Designing a minibinder against ribosome-binding factor A

The target, ribosome-binding factor A: MEESKRQKQVGKLVMEELSDIFQREGYNVKDGGMISISKVTMTPDLLEARVYLSLFQIKEPSEFLKHIKEKGWEFRKMLGARLKNQLRRVPELHFFNDDTLDYVFKMEGLFKQINEERSARESQSGQSTEPANDTE

The starting binder, 94 residues long: MKKKEIKKKIWELVVEAAIIIYRLLNDEKLVRFLLRKAKNGDPEDALKGIKEAKKIIKERAKKGKGNKIQARNAIQFLDLVEKKVKKLEKELKQ

Predicted structure:
């Protein structure tokens, strides 16, 4: 189901402010890995925000996500302080690991194309190439 | 023996990062550029690709194209990938 224009506006606002909160509080970096908010979706009543996290090189993603969820009230409090004058009510936050397959499928086509180019170049490089015209 | 394995690790690292960058920016051309620069696992080519990708992202953000927060996050991911590739480059040059 597609979000309304207002849901998209509020979702973008929440994502921007919460991303800045994550950076200022040091949650965007962990032990050689990195975390970012890739998307936020809103319920139609704008009372709940679904926050999707992209985790890079995080060894125990489920445990990290659990930690973020446990701090959810604190994140909501900080978000509220930033958005109090812009929203009638600050949404409740629900955090998820972003493992969306849509982008994996898009990457599949790119990988196949690039691997075919790579294989073709390696085969061509391994063959003797002559600059002479074949029609002669 | 280590040379081919290191090049494979560089490719896999860039692929992992590229998926995240695709989610953040939804920019197929940028992702394709990055993957092509890293496809042979050569650290110099991968690093050049990473630097150029960061430049493109910064320029688009200055022009107001796309989400500035996602651009910042993508650049931070690329900074981290760059560090990891440089570490692998040192292993390759021994």
């Amino acid at each position: 189901m597609e979000e309304s224009k207002r849901q998209k506006q509020v979702g973008k606002l929440v994502m921007e402010e919460l991303s800045d909160i994550f950076q200022r509080e040091g949650y965007n970096v962990k032990d050689g890995g990195m975390i970012s908010i890739s998307k936020v979706t809103m319920t139609p009543d704008l009372l709940e925000a679904r926050v999707y996290l992209s985790l890079f090189q995080i060894k125990e993603p489920s445990e990290f996500l659990k930690h973020i969820k446990e701090k959810g009230w604190e994140f909501r409090k900080m978000l509220g302080a930033r958005l109090k004058n812009q929203l009638r009510r600050v949404p409740e936050l629900h955090f998820f690991n972003d493992d969306t397959l849509d982008y994996v499928f898009k990457m599949e086509g790119l990988f196949k194309q690039i691997n075919e180019e790579r294989s073709a170049r390696e085969s061509q490089s391994g063959q003797s190439t002559e600059p002479a015209n074949d029609t002669e | 023996m280590k040379k081919k394995e290191i090049k494979k690790k560089i490719w896999e690292l860039v692929v992992e990062a590229a998926i995240i960058i695709y989610r953040l920016l939804n920019d197929e051309k940028l992702v394709r550029f990055l993957l092509r620069k890293a496809k042979n696992g050569d650290p110099e080519d991968a690093l050049k690709g990473i630097k150029e990708a960061k430049k493109i992202i910064k320029e688009r953000a200055k022009k107001g194209k796309g989400n500035k927060i996602q651009a910042r996050n993508a650049i931070q991911f690329l900074d981290l990938v760059e560090k990891k590739v440089k570490k692998l480059e040192k292993e390759l040059k021994q």

The site centres on target strands carrying M34, S36, S38, S54 and F56, a mix of greasy side chains and small hydroxyl groups. Helices 1 and 4 of the binder meet this surface. Helix 4 also reaches the target helix bearing M15 and D20, while helices 1 and 2 meet the helical stretch around target Y103, M107 and F111. All structures and binding effects described here are computed, not measured.

Round 1 changes binder W11 and L24 in helix 1. W11 grazes target I114, N115 and R118, and L24 grazes target S36, I37 and S38. How do W11->D and L24->N rate for predicted binding: helpful, harmful or neutral?

Result: Neutral, so the starting design stays. The binder shifts its position, D11 finds no lasting contact, and N24 only brushes target S36. Neither old side chain seems to contribute much.

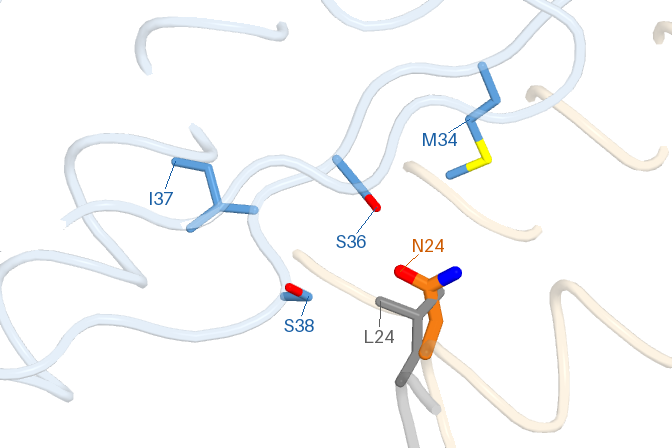
L24->N near target S36, I37 and S38, with the old side chain in gray, the new one in orange and target residues in blue. The close-ups each come from a single predicted structure, whose polar contacts are dashed; only those that persist from model to model count as bonds in the text.

Round 2 stays in helix 1. Binder E16 and I20 both rest on target F56, and E16 also hydrogen-bonds to target Q57. So if we introduce E16->L and I20->V, does predicted binding go down?

Result: Yes, it drops, and the pair is discarded. The binder cannot be placed reliably, so its new contacts are unknown. Leucine cannot make glutamate's hydrogen bond and valine offers less packing surface, so either could be responsible.

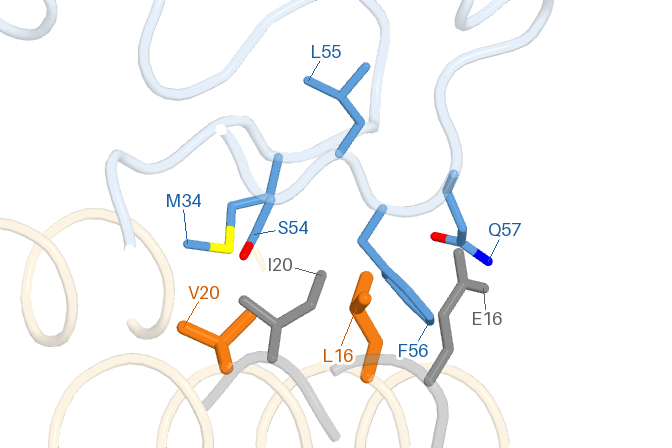
E16->L and I20->V near target S54, F56 and Q57.

In round 3, binder V15 in helix 1 lies against target F111, and L24 again skims the strand at target S36. Is V15->A with L24->T expected to improve binding, or is it a liability?

Result: Neither; it's neutral and is not kept. A15 still reaches target F111, and binder W11 joins it there, perhaps making up for the smaller side chain. T24 hardly meets target S36.

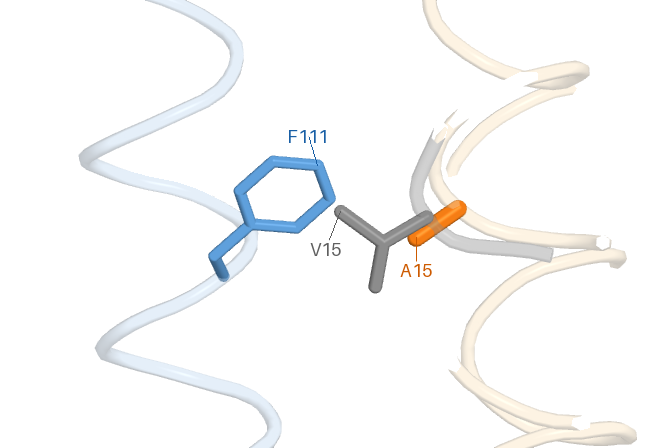
V15->A beside target F111.

Round 4 changes the loosely engaged L24 and its neighbour, binder R23, which lies against target D98 and Y103 and hydrogen-bonds to the D98 backbone. Do R23->Y and L24->V help predicted binding, hurt it or leave it alone?

Result: They hurt, and the starting design stands. No dependable arrangement of the complex emerges. A rigid tyrosine may be unable to reach the target backbone as flexible arginine does, though valine could share the blame.

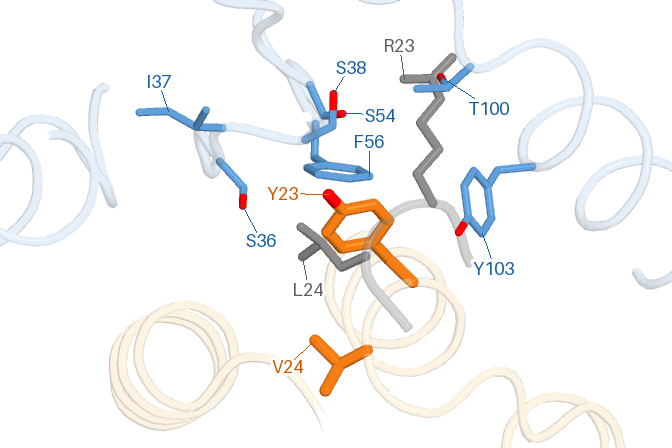
R23->Y and L24->V near target S36, S38, S54 and Y103.

Round 5 takes the same binder pair, R23 at target D98 and L24 by target S36. If we introduce R23->Q and L24->H, does modelled binding go down?

Result: No, it goes up, and this becomes the best design so far. Q23 keeps the contacts arginine made and adds a hydrogen bond to target S54. H24 hydrogen-bonds to target S36 and rests on S38. Giving these serines polar partners probably explains the gain, although the substitutions cannot be credited separately.

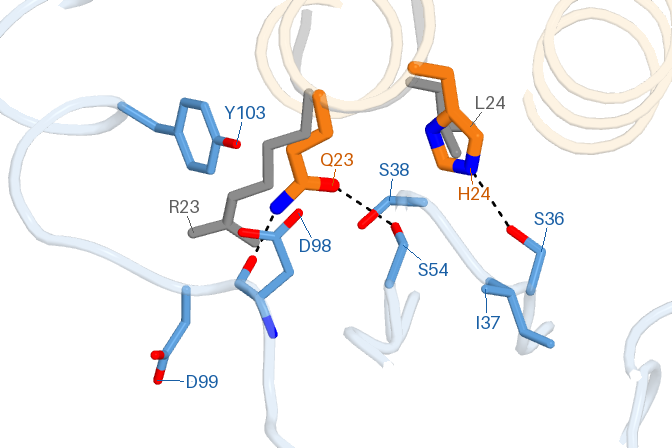
R23->Q and L24->H near target S36, S38, S54, D98 and Y103.

In round 6, binder Q23 links target S54 and D98, while K39 in helix 2 hydrogen-bonds to target N115 and sits near the like charge of target R118. Is Q23->T with K39->F predicted to improve binding, or is it a liability?

Result: It's a serious liability and is dropped. The bound position is too uncertain to read. Threonine may be too short to span glutamine's partners, and phenylalanine may be unwelcome in such polar surroundings.

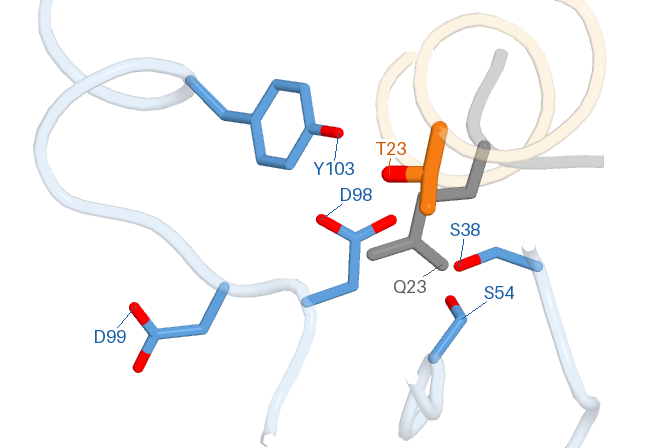
Q23->T near target S54, D98 and Y103.

Round 7 moves to helix 4. Binder N67 brushes target K12, M15 and E16, and F77 covers target M34, S36, S54 and F56. How do N67->E and F77->L rate in the prediction: helpful, harmful or neutral?

Result: They help greatly, and both carry forward. L77 stays on target M34 and F56, while E67 has no stable partner. Binder I20 now reaches target S54, and binder E16 gains a hydrogen bond to the target Q57 backbone. The smaller leucine may let helix 1 settle closer, but an indirect effect of E67 remains possible.

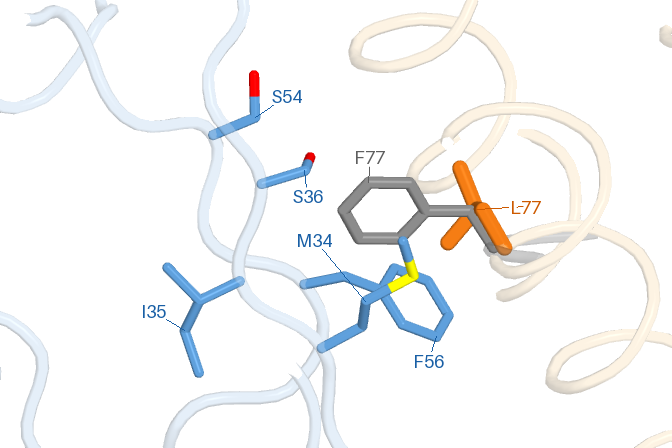
F77->L near target M34, S36, S54 and F56.

In round 8, binder I19 in helix 1 sits against target M107 and F111. Q70 in helix 4 touches target M15 and hydrogen-bonds to the target S38 backbone. So with I19->V and Q70->I, does computed binding go down?

Result: Yes, it drops, and neither is kept. V19 only grazes target F111, and I70 retains target M15 but loses the hydrogen bond. Thinner packing, a nonpolar group beside the strand, or both could account for this.

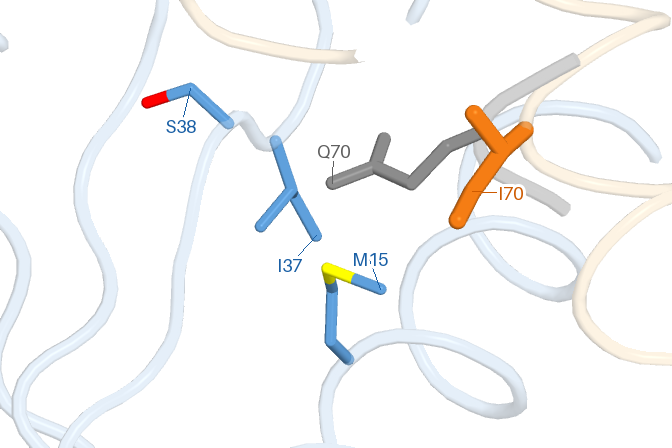
Q70->I near target M15, I37 and S38.

Round 9 revisits binder Q70, between target M15 and S38, along with K4 in helix 1, which has no regular target contact. Is K4->A with Q70->H expected to improve binding, or is it a liability?

Result: It improves predicted binding and becomes the best design so far. H70 lies against both target M15 and S38, and binder K65 gains a salt bridge to target D20. The backbone hydrogen bond is gone here too, so it appears dispensable. A flat, polar ring may suit this partly greasy spot, though A4 is not tested alone.

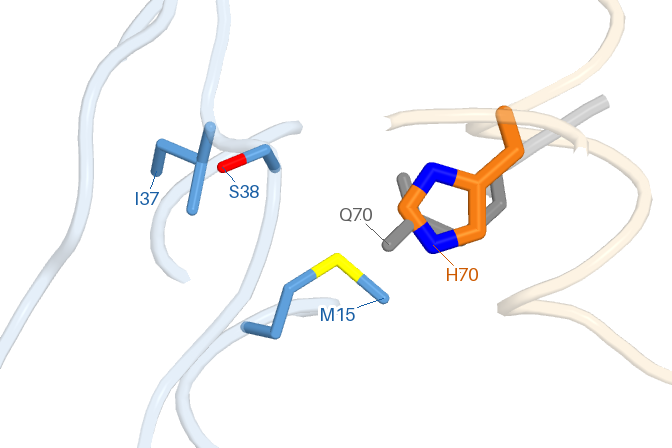
Q70->H near target M15, I37 and S38.

Round 10 concerns binder K39, at the end of helix 2, and N40 in the following loop. Neither now holds on to the target. Do K39->R and N40->D help modelled binding, hurt it or leave it alone?

Result: They are neutral and are set aside. R39 forms a salt bridge with target E117, and D40 with target R121. R39 also approaches the positive R121, which may offset the gain.

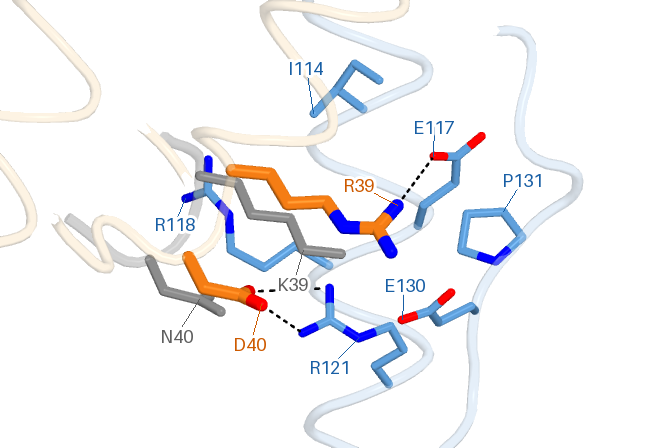
K39->R and N40->D near target I114, E117, R118 and R121.

In round 11, binder E16 hydrogen-bonds to target Q57 and leans on target F56, while binder L77 contacts target M34 and F56. If we introduce E16->Y and L77->W, does predicted binding go down?

Result: Yes, it drops sharply, and both are rejected. No trustworthy placement is found. The large rings plausibly crowd the area around target F56, and glutamate's hydrogen bonds may be lost as well.

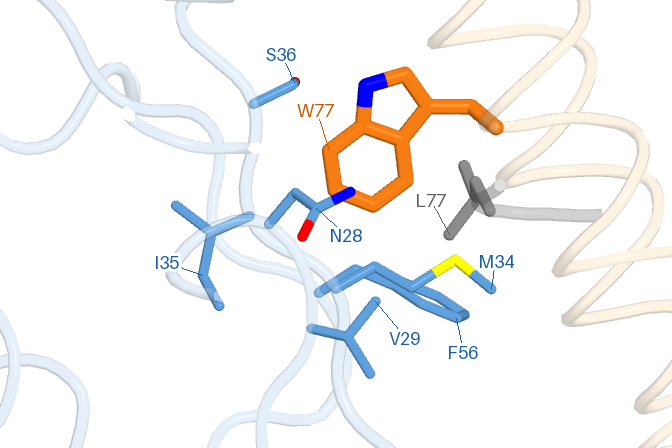
L77->W near target N28, M34, S36 and F56.

Round 12 changes binder I19 in helix 1 and K39 in helix 2, both without lasting contacts in the best design so far. Is I19->T with K39->R predicted to improve binding, or is it a liability?

Result: Neither; it's neutral, and nothing carries forward. T19 meets target M107, R39 brushes target I114 and R118, and binder L35 leaves target F111. These small changes may cancel.

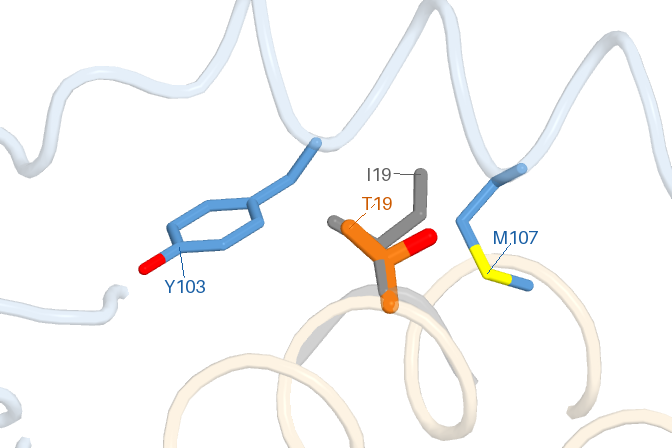
I19->T near target Y103 and M107.

Round 13 pairs the unengaged binder loop residue N40 with Q76 in helix 4, which hydrogen-bonds to target N28 and touches target M34. How do N40->D and Q76->M rate for computed binding: helpful, harmful or neutral?

Result: Neutral, so neither is adopted. D40 again pairs with target R121, and M76 lies against target N28 and M34 without the hydrogen bond. Packing may be a fair exchange for it.

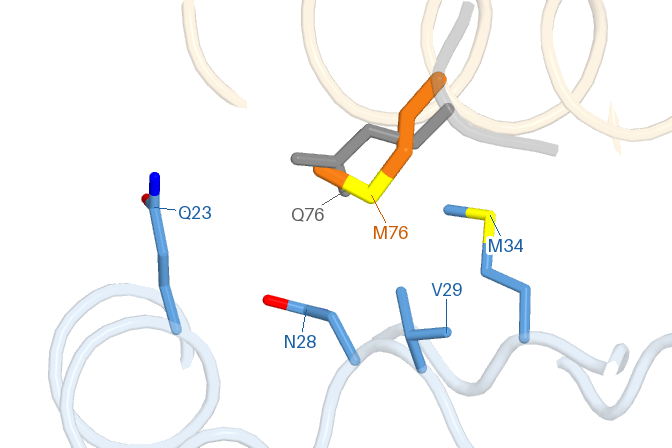
Q76->M near target N28 and M34.

Round 14 returns to helix 2, where binder R32 skims target L110 and K39 lacks a steady partner. So if we introduce R32->L and K39->R, does expected binding go down?

Result: No, it holds steady, and the best design so far is unchanged. L32 settles on target L110 and I114, and R39 pairs with target E117 while nearing R121. Added contacts along this stretch seem to earn little.

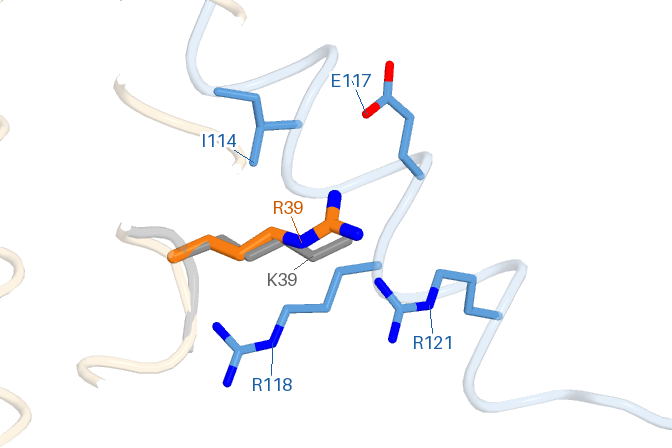
K39->R near target I114, E117 and R121.

In round 15, binder H24 hydrogen-bonds to target S36. Binder R72 in helix 4 makes a salt bridge with target D20 and a hydrogen bond with target Q23. Is H24->Y with R72->I predicted to improve binding, or is it a liability?

Result: It's a liability and is discarded. Y24 preserves the bond to target S36, but I72 loses hold of the target, and binder K65 loses its salt bridges to target E17 and D20. Lost charge pairing is the likelier cause, although tyrosine is not cleared.

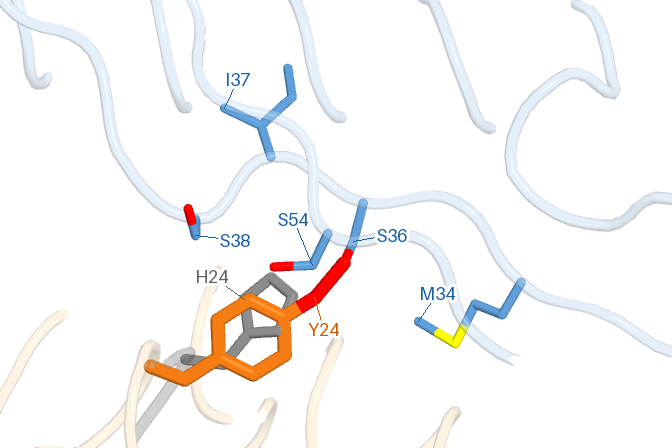
H24->Y near target S36, S38 and S54.

In round 16, binder Q23 hydrogen-bonds to target S54 and touches target D98 and Y103, while I69 in helix 4 rests on target E16 and S19. Do Q23->R and I69->F help predicted binding, hurt it or leave it alone?

Result: They are neutral and are not kept. R23 retains the bond to target S54 and adds a salt bridge to target D98, and F69 extends to target M15. Binder K65 again loses its salt bridges, possibly cancelling these gains.

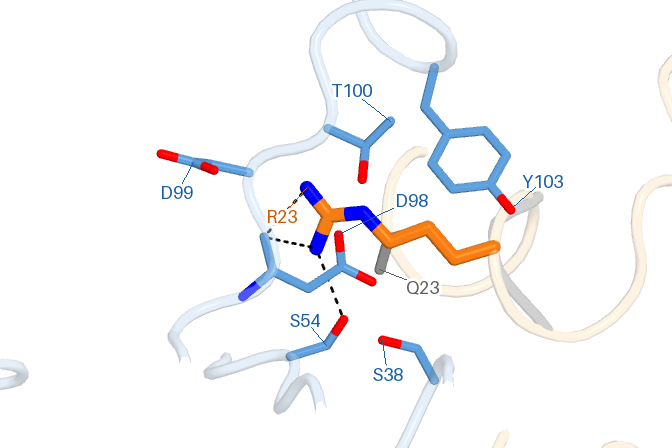
Q23->R near target S54, D98 and Y103.

The best design overall comes from round 9 and is predicted to bind far better than the start. It carries K4->A, R23->Q, L24->H, N67->E, Q70->H and F77->L.

Its sequence: MKKAEIKKKIWELVVEAAIIIYQHLNDEKLVRFLLRKAKNGDPEDALKGIKEAKKIIKERAKKGKGEKIHARNAIQLLDLVEKKVKKLEKELKQ

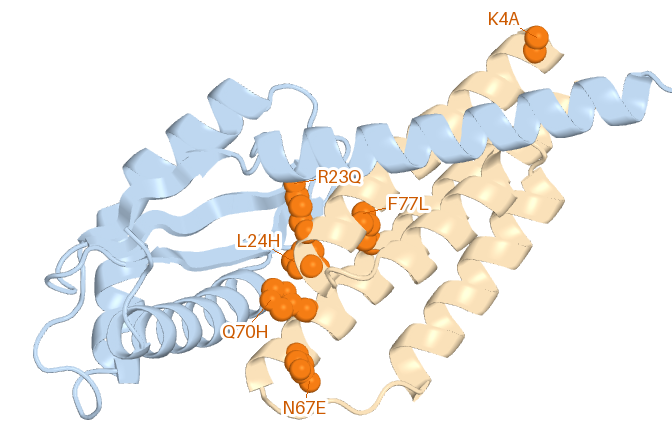
The final complex, with the target in pale blue, the binder in pale orange and side chains that differ from the start as orange spheres.

The predictions favor a snug nonpolar cover for target F56, supplied by binder I20, L77, L80 and V81, with binder E16 hydrogen-bonding to target Q57 alongside. The best design has leucine rather than an aromatic ring at 77. Both variants that replace E16 fare worse, though each includes a second substitution.

Around that core, they favor polar partners: a long, flexible glutamine or arginine at binder position 23 for target S54 and D98, histidine at 24 for target S36, and histidine at 70 between target M15 and S38. Positive side chains at binder positions 65 and 72 complement the acidic patch at target E17 and D20.

Extra contacts from binder positions 32, 39 and 40 bring no predicted benefit. With the caution that substitutions always come in pairs here, the predictions argue against bulky rings crowding target F56, threonine or tyrosine at binder position 23, and purely nonpolar replacements at binder positions 16, 70 and 72.